Reading a nanobody interface on an aphid deaminase

The surface covered in this tutorial is a patch of helices and neighbouring loops on 2-iminobutanoate/2-iminopropanoate deaminase isoform X2, from aphids (Aphididae). It mixes charged, polar and nonpolar side chains, and the binder is a nanobody. All structures and outcomes are computed, and none has been checked by experiment.

Target sequence: MAGQAVKYGDTVYLSGALGLDVNTGKLVEGGAGPETTKALENIQRILEASQSSFRSVVKTTVLLADIKDGPTVNEIYKQFFVQPYPARAMFQVANLPLGAKIEIEVVAAVNK

Starting nanobody: EVQLVESGGGLVQAGGSLRLSCVASGITVEKHSMAWYRQPPGNERDWVATILLKGTTYADSVKGRFTVSRDNAKNTLYLQMNSLEPEDTATYYCWDVRDSIWGQGTLVTVSS

Numbering runs sequentially along each chain, not by an antibody scheme. Every swap is made in the binder, on the current lead, which at first is the starting nanobody. Swaps carry forward only when their variant becomes the current lead.

Trial 1. If the current lead acquires L52F in CDR2, which way does predicted binding move?

Result: Sharply downward. Binder Leu52 rests against target Ile76 and Gln79, whereas the Phe variant cannot be placed reliably. A rigid ring may be hard to accommodate in this design, but there are no new contacts to confirm that.

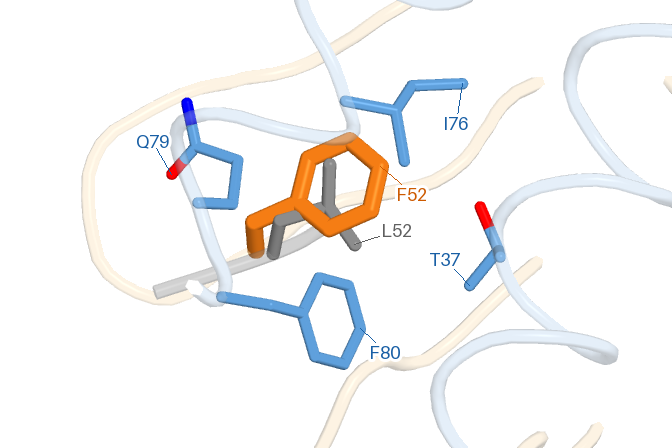
L52F near target Thr37, Ile76, Gln79 and Phe80, with the old side chain gray, the new one orange and target residues blue. Dashes in these pictures mark polar contacts in a single prediction; a bond that most other predictions lack is treated as absent in the text.

Trial 2. Are T57V in CDR2 and R98K in CDR3 likely to hurt the interaction?

Result: No, they are predicted to help, and this variant becomes the current lead. Binder Thr57 only grazes target Ile76, while Val, similar in shape but nonpolar, settles against Glu75 and Ile76. Binder residue 98 gives up a salt bridge to target Glu48 and an awkward approach to target Arg45, and its backbone now bonds to Lys38. The binder's own Arg45 also pairs with target Glu29. Neither swap can take sole credit.

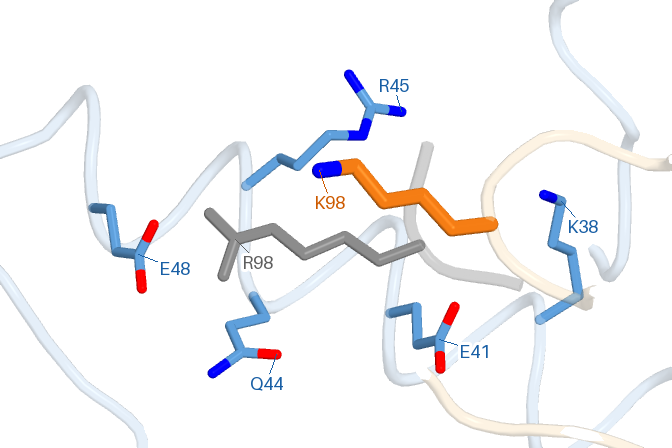
R98K with target Lys38, Glu41, Arg45 and Glu48.

Trial 3. Is the variant with V97R and D99S, both in CDR3, predicted to bind worse than the current lead?

Result: Yes, far worse. Binder Val97 makes a backbone hydrogen bond to target Lys38, and Asp99 has no lasting contact. The variant finds no convincing position. Arg might be repelled by Lys38, though the swaps cannot be separated.

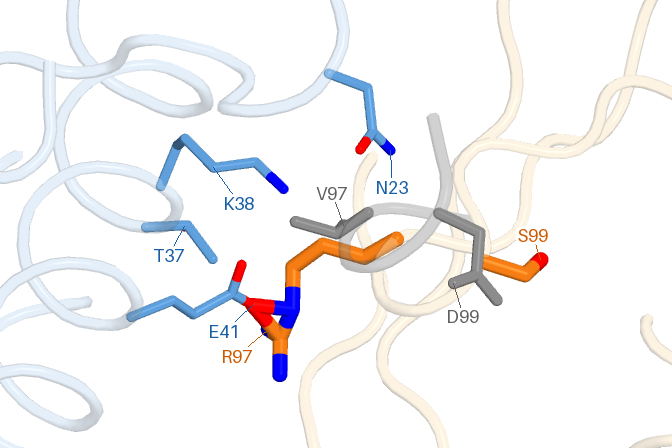
V97R and D99S with target Asn23, Thr37, Lys38 and Glu41.

Trial 4. With S33N in CDR1 and K98R in CDR3, which way does predicted binding go?

Result: Upward, giving a new current lead. Binder Asn33 keeps the hydrogen bond Ser made to target Glu41, and the restored Arg98 keeps the backbone bond to Lys38. Binder Thr50 and Val97 now meet target Thr37, and Val97 also leans on Lys38. The pair may seat the loops more snugly.

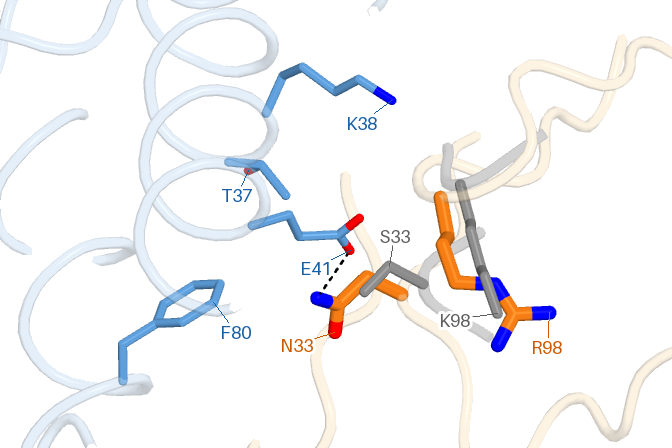
S33N and K98R with target Thr37, Lys38, Glu41 and Phe80.

Trial 5. Is W95D in CDR3 likely to harm the interaction?

Result: Yes, the predicted harm is large. Binder Trp95 lies against target Val28, a contact Asp cannot maintain, and the salt bridge from binder Lys63 to target Glu75 also goes. A small, charged group is probably a poor cover for nonpolar Val28.

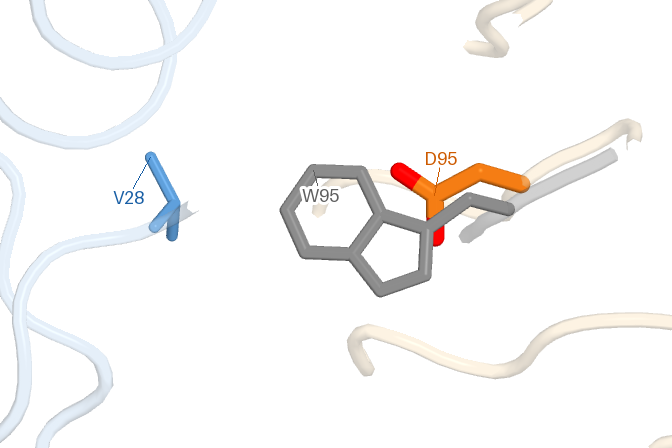
W95D with target Val28.

Trial 6. Is the V97A variant expected to bind worse than the current lead?

Result: Yes, it is worse. Binder Val97 nestles against target Thr37, Lys38 and Glu41. Ala keeps the backbone bond to Lys38 but loses that packing, suggesting that the branched side chain fills useful space.

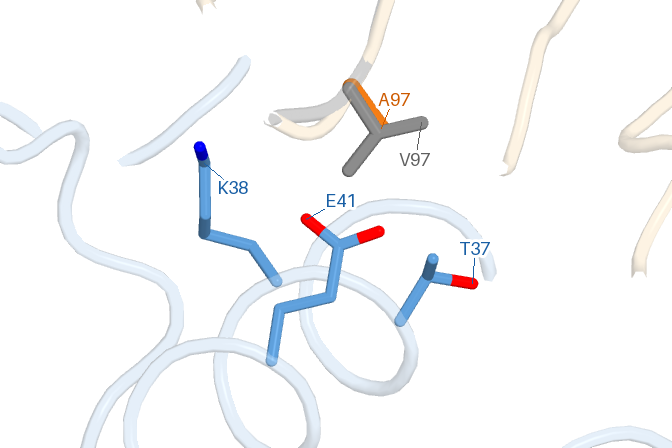
V97A with target Thr37, Lys38 and Glu41.

Trial 7. If this current lead acquires L52F, where does predicted binding move?

Result: Upward, and the variant becomes the current lead. Binder Leu52 touches target Ile76, Gln79 and Phe80. The ring keeps these and reaches Thr37, while binder Lys54 gains a bond to the target Lys78 backbone. The same swap fared very badly in trial 1, so the intervening changes at binder positions 33 and 57 may let the ring fit.

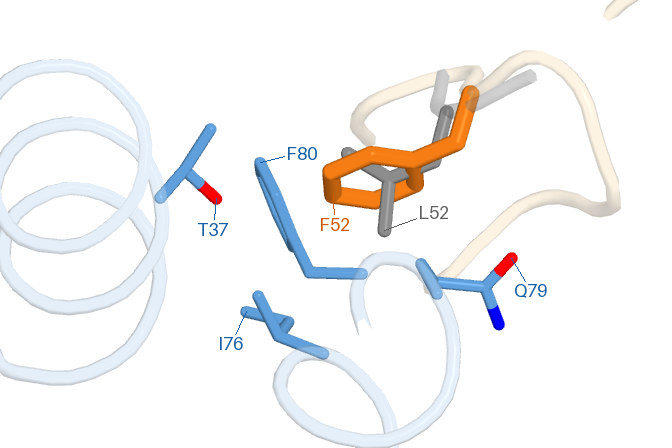
L52F with target Thr37, Ile76, Gln79 and Phe80.

Trial 8. Are V57I and R98P likely to weaken the interaction?

Result: Yes, the prediction is weaker. Binder Ile57 meets target Glu75 and Ile76, just as Val does. Pro98 keeps the backbone bond to target Lys38 but trades the one to Glu41 for simple contact. Proline's lack of a backbone NH could matter, though either swap may contribute.

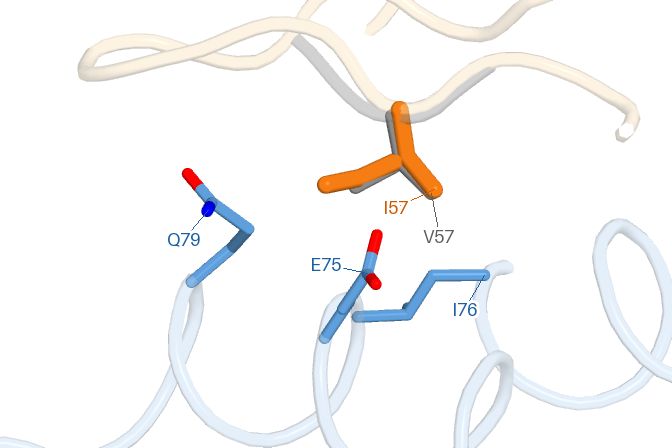
V57I with target Glu75, Ile76 and Gln79.

Trial 9. Is the variant with T50S and K54S, both in CDR2, predicted to bind worse than the current lead?

Result: Yes, it is worse. Binder Thr50 only brushes target Thr37, and Ser loses even that. Binder Lys54 bonds to the target backbone at Lys78 and Phe81, whereas the shorter Ser bonds only to Gln79. Lost reach is a plausible cause, although binder Arg98 also moves near the similarly charged target Arg45.

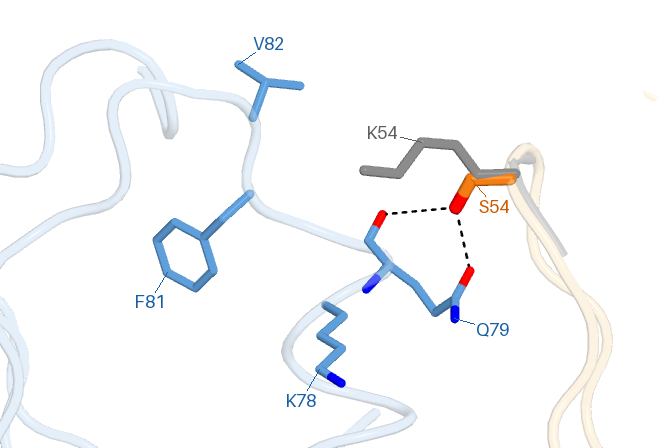
K54S with target Lys78, Gln79, Phe81 and Val82.

Trial 10. Given F52R and the CDR3 swap S100G, which way does predicted binding shift?

Result: Steeply downward. Binder Phe52 sits among target Thr37, Ile76, Gln79 and Phe80, and Ser100 bonds to Asp21. The variant has no dependable placement. Burying a charge beside Ile76 and Phe80 is probably costly, but this trial alone cannot assign the loss.

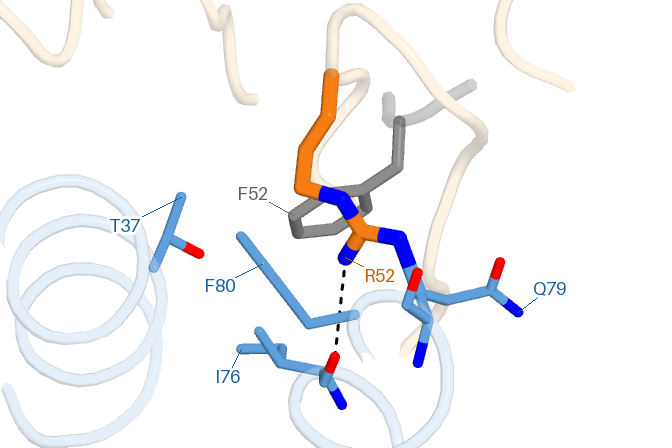
F52R with target Thr37, Ile76, Gln79 and Phe80.

Trial 11. Are K54E and V57I likely to hurt the interaction?

Result: Yes, severely in the prediction. Binder Glu54 cannot donate Lys's hydrogen bonds to the target backbone and only skims Gln79. Ile57 still meets target Glu75 and Ile76, but binder Gly55 loses its bond to Gln79, and Trp47 leaves target Gly33 and Thr72. Either swap could be responsible.

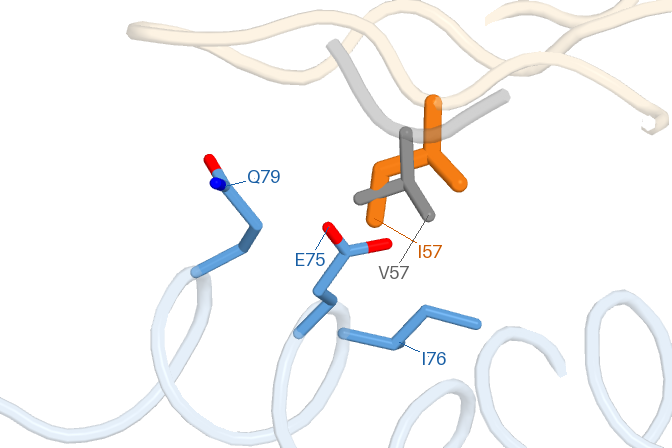
V57I with target Glu75, Ile76 and Gln79.

Trial 12. Is the variant with V57I alone predicted to bind worse than the current lead?

Result: Yes, much worse. Binder residue 57 keeps its partners, yet framework Trp47 loses target Gly33 and Thr72, and binder Lys63 loses target Glu75. The extra carbon may nudge the framework away. This swap could account for the losses in trials 8 and 11, though the contacts do not explain why trial 8 is milder.

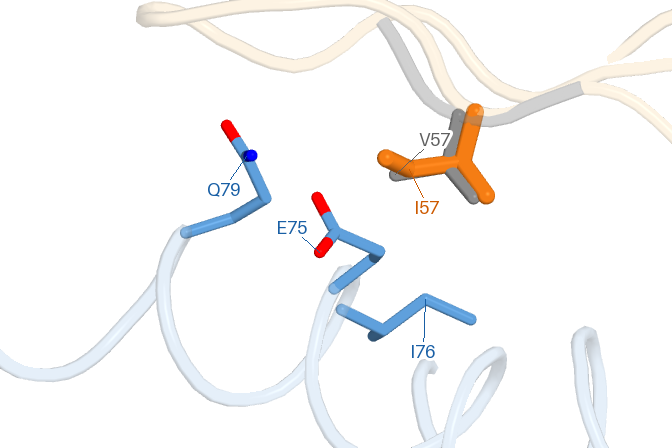
V57I with target Glu75, Ile76 and Gln79.

Trial 13. If CDR2 takes on K54Y and G55D, which way does predicted binding move?

Result: Far downward. Binder Lys54 and Gly55 hold the end of a target helix around Lys78 and Gln79 through hydrogen bonds, and the variant cannot be positioned with any certainty. Tyr removes the charged donor, while Asp adds bulk and negative charge near target Glu75, so both are suspects.

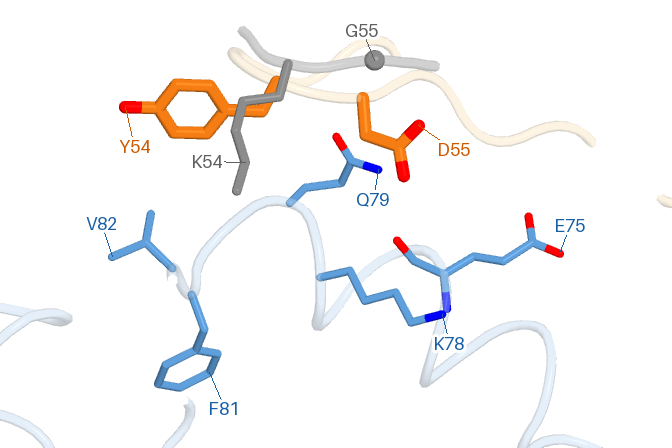
K54Y and G55D laid onto the earlier design's pose, with target Glu75, Lys78, Gln79 and Phe81.

Trial 14. Are F52L and K54R likely to impair the interaction?

Result: Yes, predicted binding falls. Binder Leu52 gives up the ring's contact with target Thr37, reversing trial 7. Arg54 keeps the backbone bond to target Phe81 but exchanges Lys78 for Gln79, and binder Lys63 loses target Glu75. Removing the ring may be enough, so Arg's own effect remains uncertain.

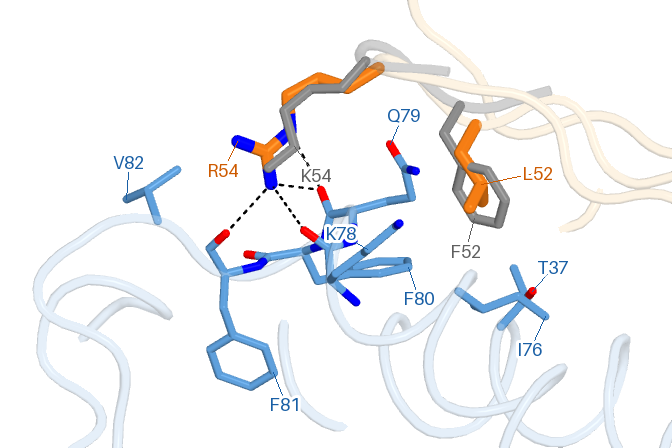
F52L and K54R with target Thr37, Ile76, Lys78, Gln79, Phe80 and Phe81.

Trial 15. Is the variant with G55S and R98F expected to bind worse than the current lead?

Result: Yes, by a wide margin. Binder Phe98 retains the backbone bonds to target Lys38 and Glu41 and adds packing against Glu41 and Arg45. Ser55 bonds to target Gln79 through its side chain in place of Gly's backbone bond, while neighbouring Lys54 loses its hold. A side chain at 55 may distort the loop, although that swap is not isolated.

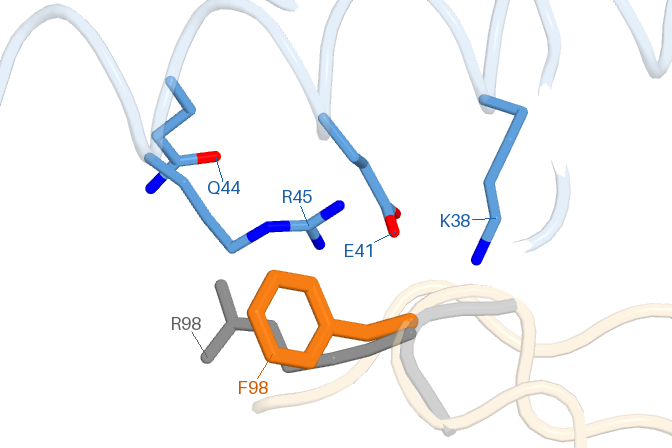
R98F with target Lys38, Glu41, Gln44 and Arg45.

Trial 16. With N33I and G55L, where does predicted binding go?

Result: Sharply downward, with no trustworthy model of the complex. Binder Asn33 bonds to target Glu41, which an Ile side chain cannot do. Leu may also crowd the spot where binder Gly55 bonds to target Gln79.

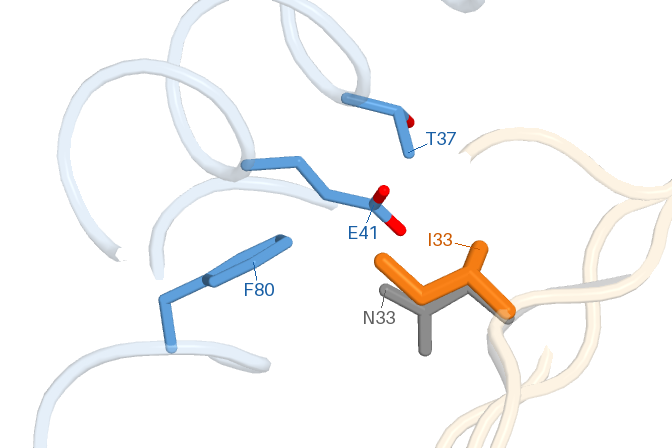
N33I laid onto the earlier design's pose, with target Thr37, Glu41 and Phe80.

Trial 17. Are G55D and V57A likely to damage the interaction?

Result: Yes, the predicted damage is large, and the variant's placement is unresolved. Ala offers less surface than binder Val57 to target Glu75 and Ile76, and Asp may disturb Gly55's backbone bond to target Gln79. Every variant replacing Gly55 fares very badly, though always with a second swap.

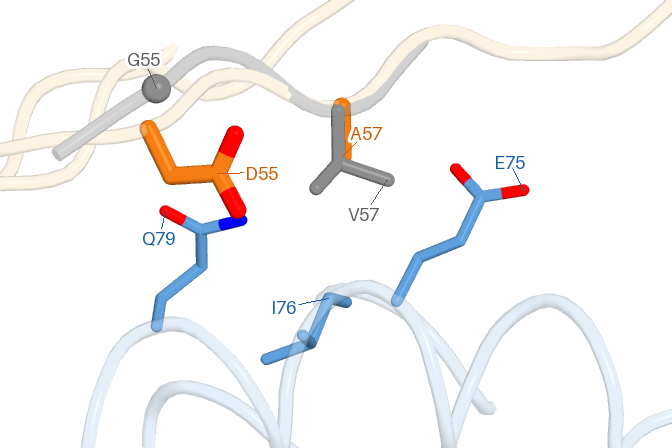
G55D and V57A laid onto the earlier design's pose, with target Glu75, Ile76 and Gln79.

Trial 18. Is the S100G variant predicted to bind worse than the current lead?

Result: No, it is about equivalent, and the current lead stays. Binder Ser100 bonds to target Asp21, which Gly hardly reaches. That bond appears dispensable, pointing to F52R as the main problem in trial 10.

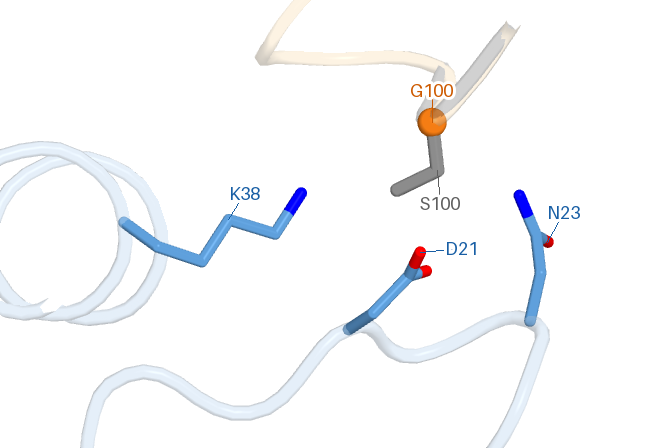
S100G with target Asp21, Asn23 and Lys38.

The best design overall comes from trial 7 and carries S33N, L52F and T57V, with Arg98 as it began. Its interface is modelled with confidence, and its predicted binding is far better than the starting nanobody's.

Final nanobody: EVQLVESGGGLVQAGGSLRLSCVASGITVEKHNMAWYRQPPGNERDWVATIFLKGTVYADSVKGRFTVSRDNAKNTLYLQMNSLEPEDTATYYCWDVRDSIWGQGTLVTVSS

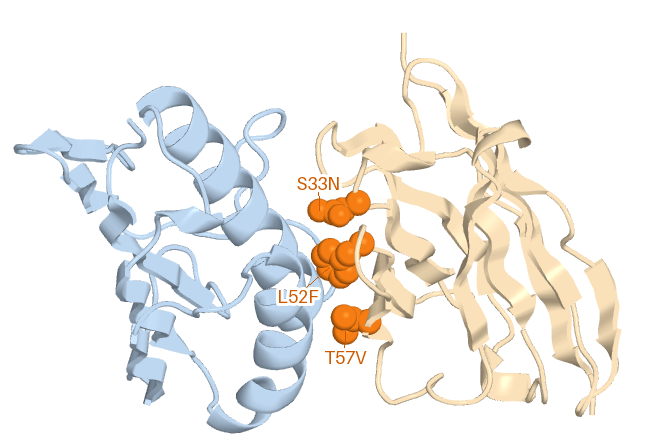
The whole final complex, with the target pale blue, the binder pale orange and side chains that differ from the start as orange spheres.

What does this target want from a binder? The predictions favor closely fitted nonpolar side chains: Val57 against target Glu75 and Ile76, Trp95 over target Val28, and Val97 against target Thr37 and Glu41. They favor Phe52 beside target Ile76 and Phe80, though only once Asn33 and Val57 are in place.

Around these, the favored design has hydrogen-bond donors, with Asn33 facing target Glu41 and Lys54 reaching the target backbone at Lys78 and Phe81. The backbones of binder Gly55 and Arg98 add further bonds. In the framework, Tyr37 and Arg45 engage target Glu29, Trp47 lies over target Gly33 and Pro34, and Lys63 pairs with target Glu75. The binder's Ser100 side chain seems optional.

The predictions argue against Arg at binder position 52, Asp at 95, extra bulk at 57 and trimming 97 to Ala. Less certainly, since the evidence comes from paired swaps, they discourage replacing Lys54 or giving Gly55 a side chain.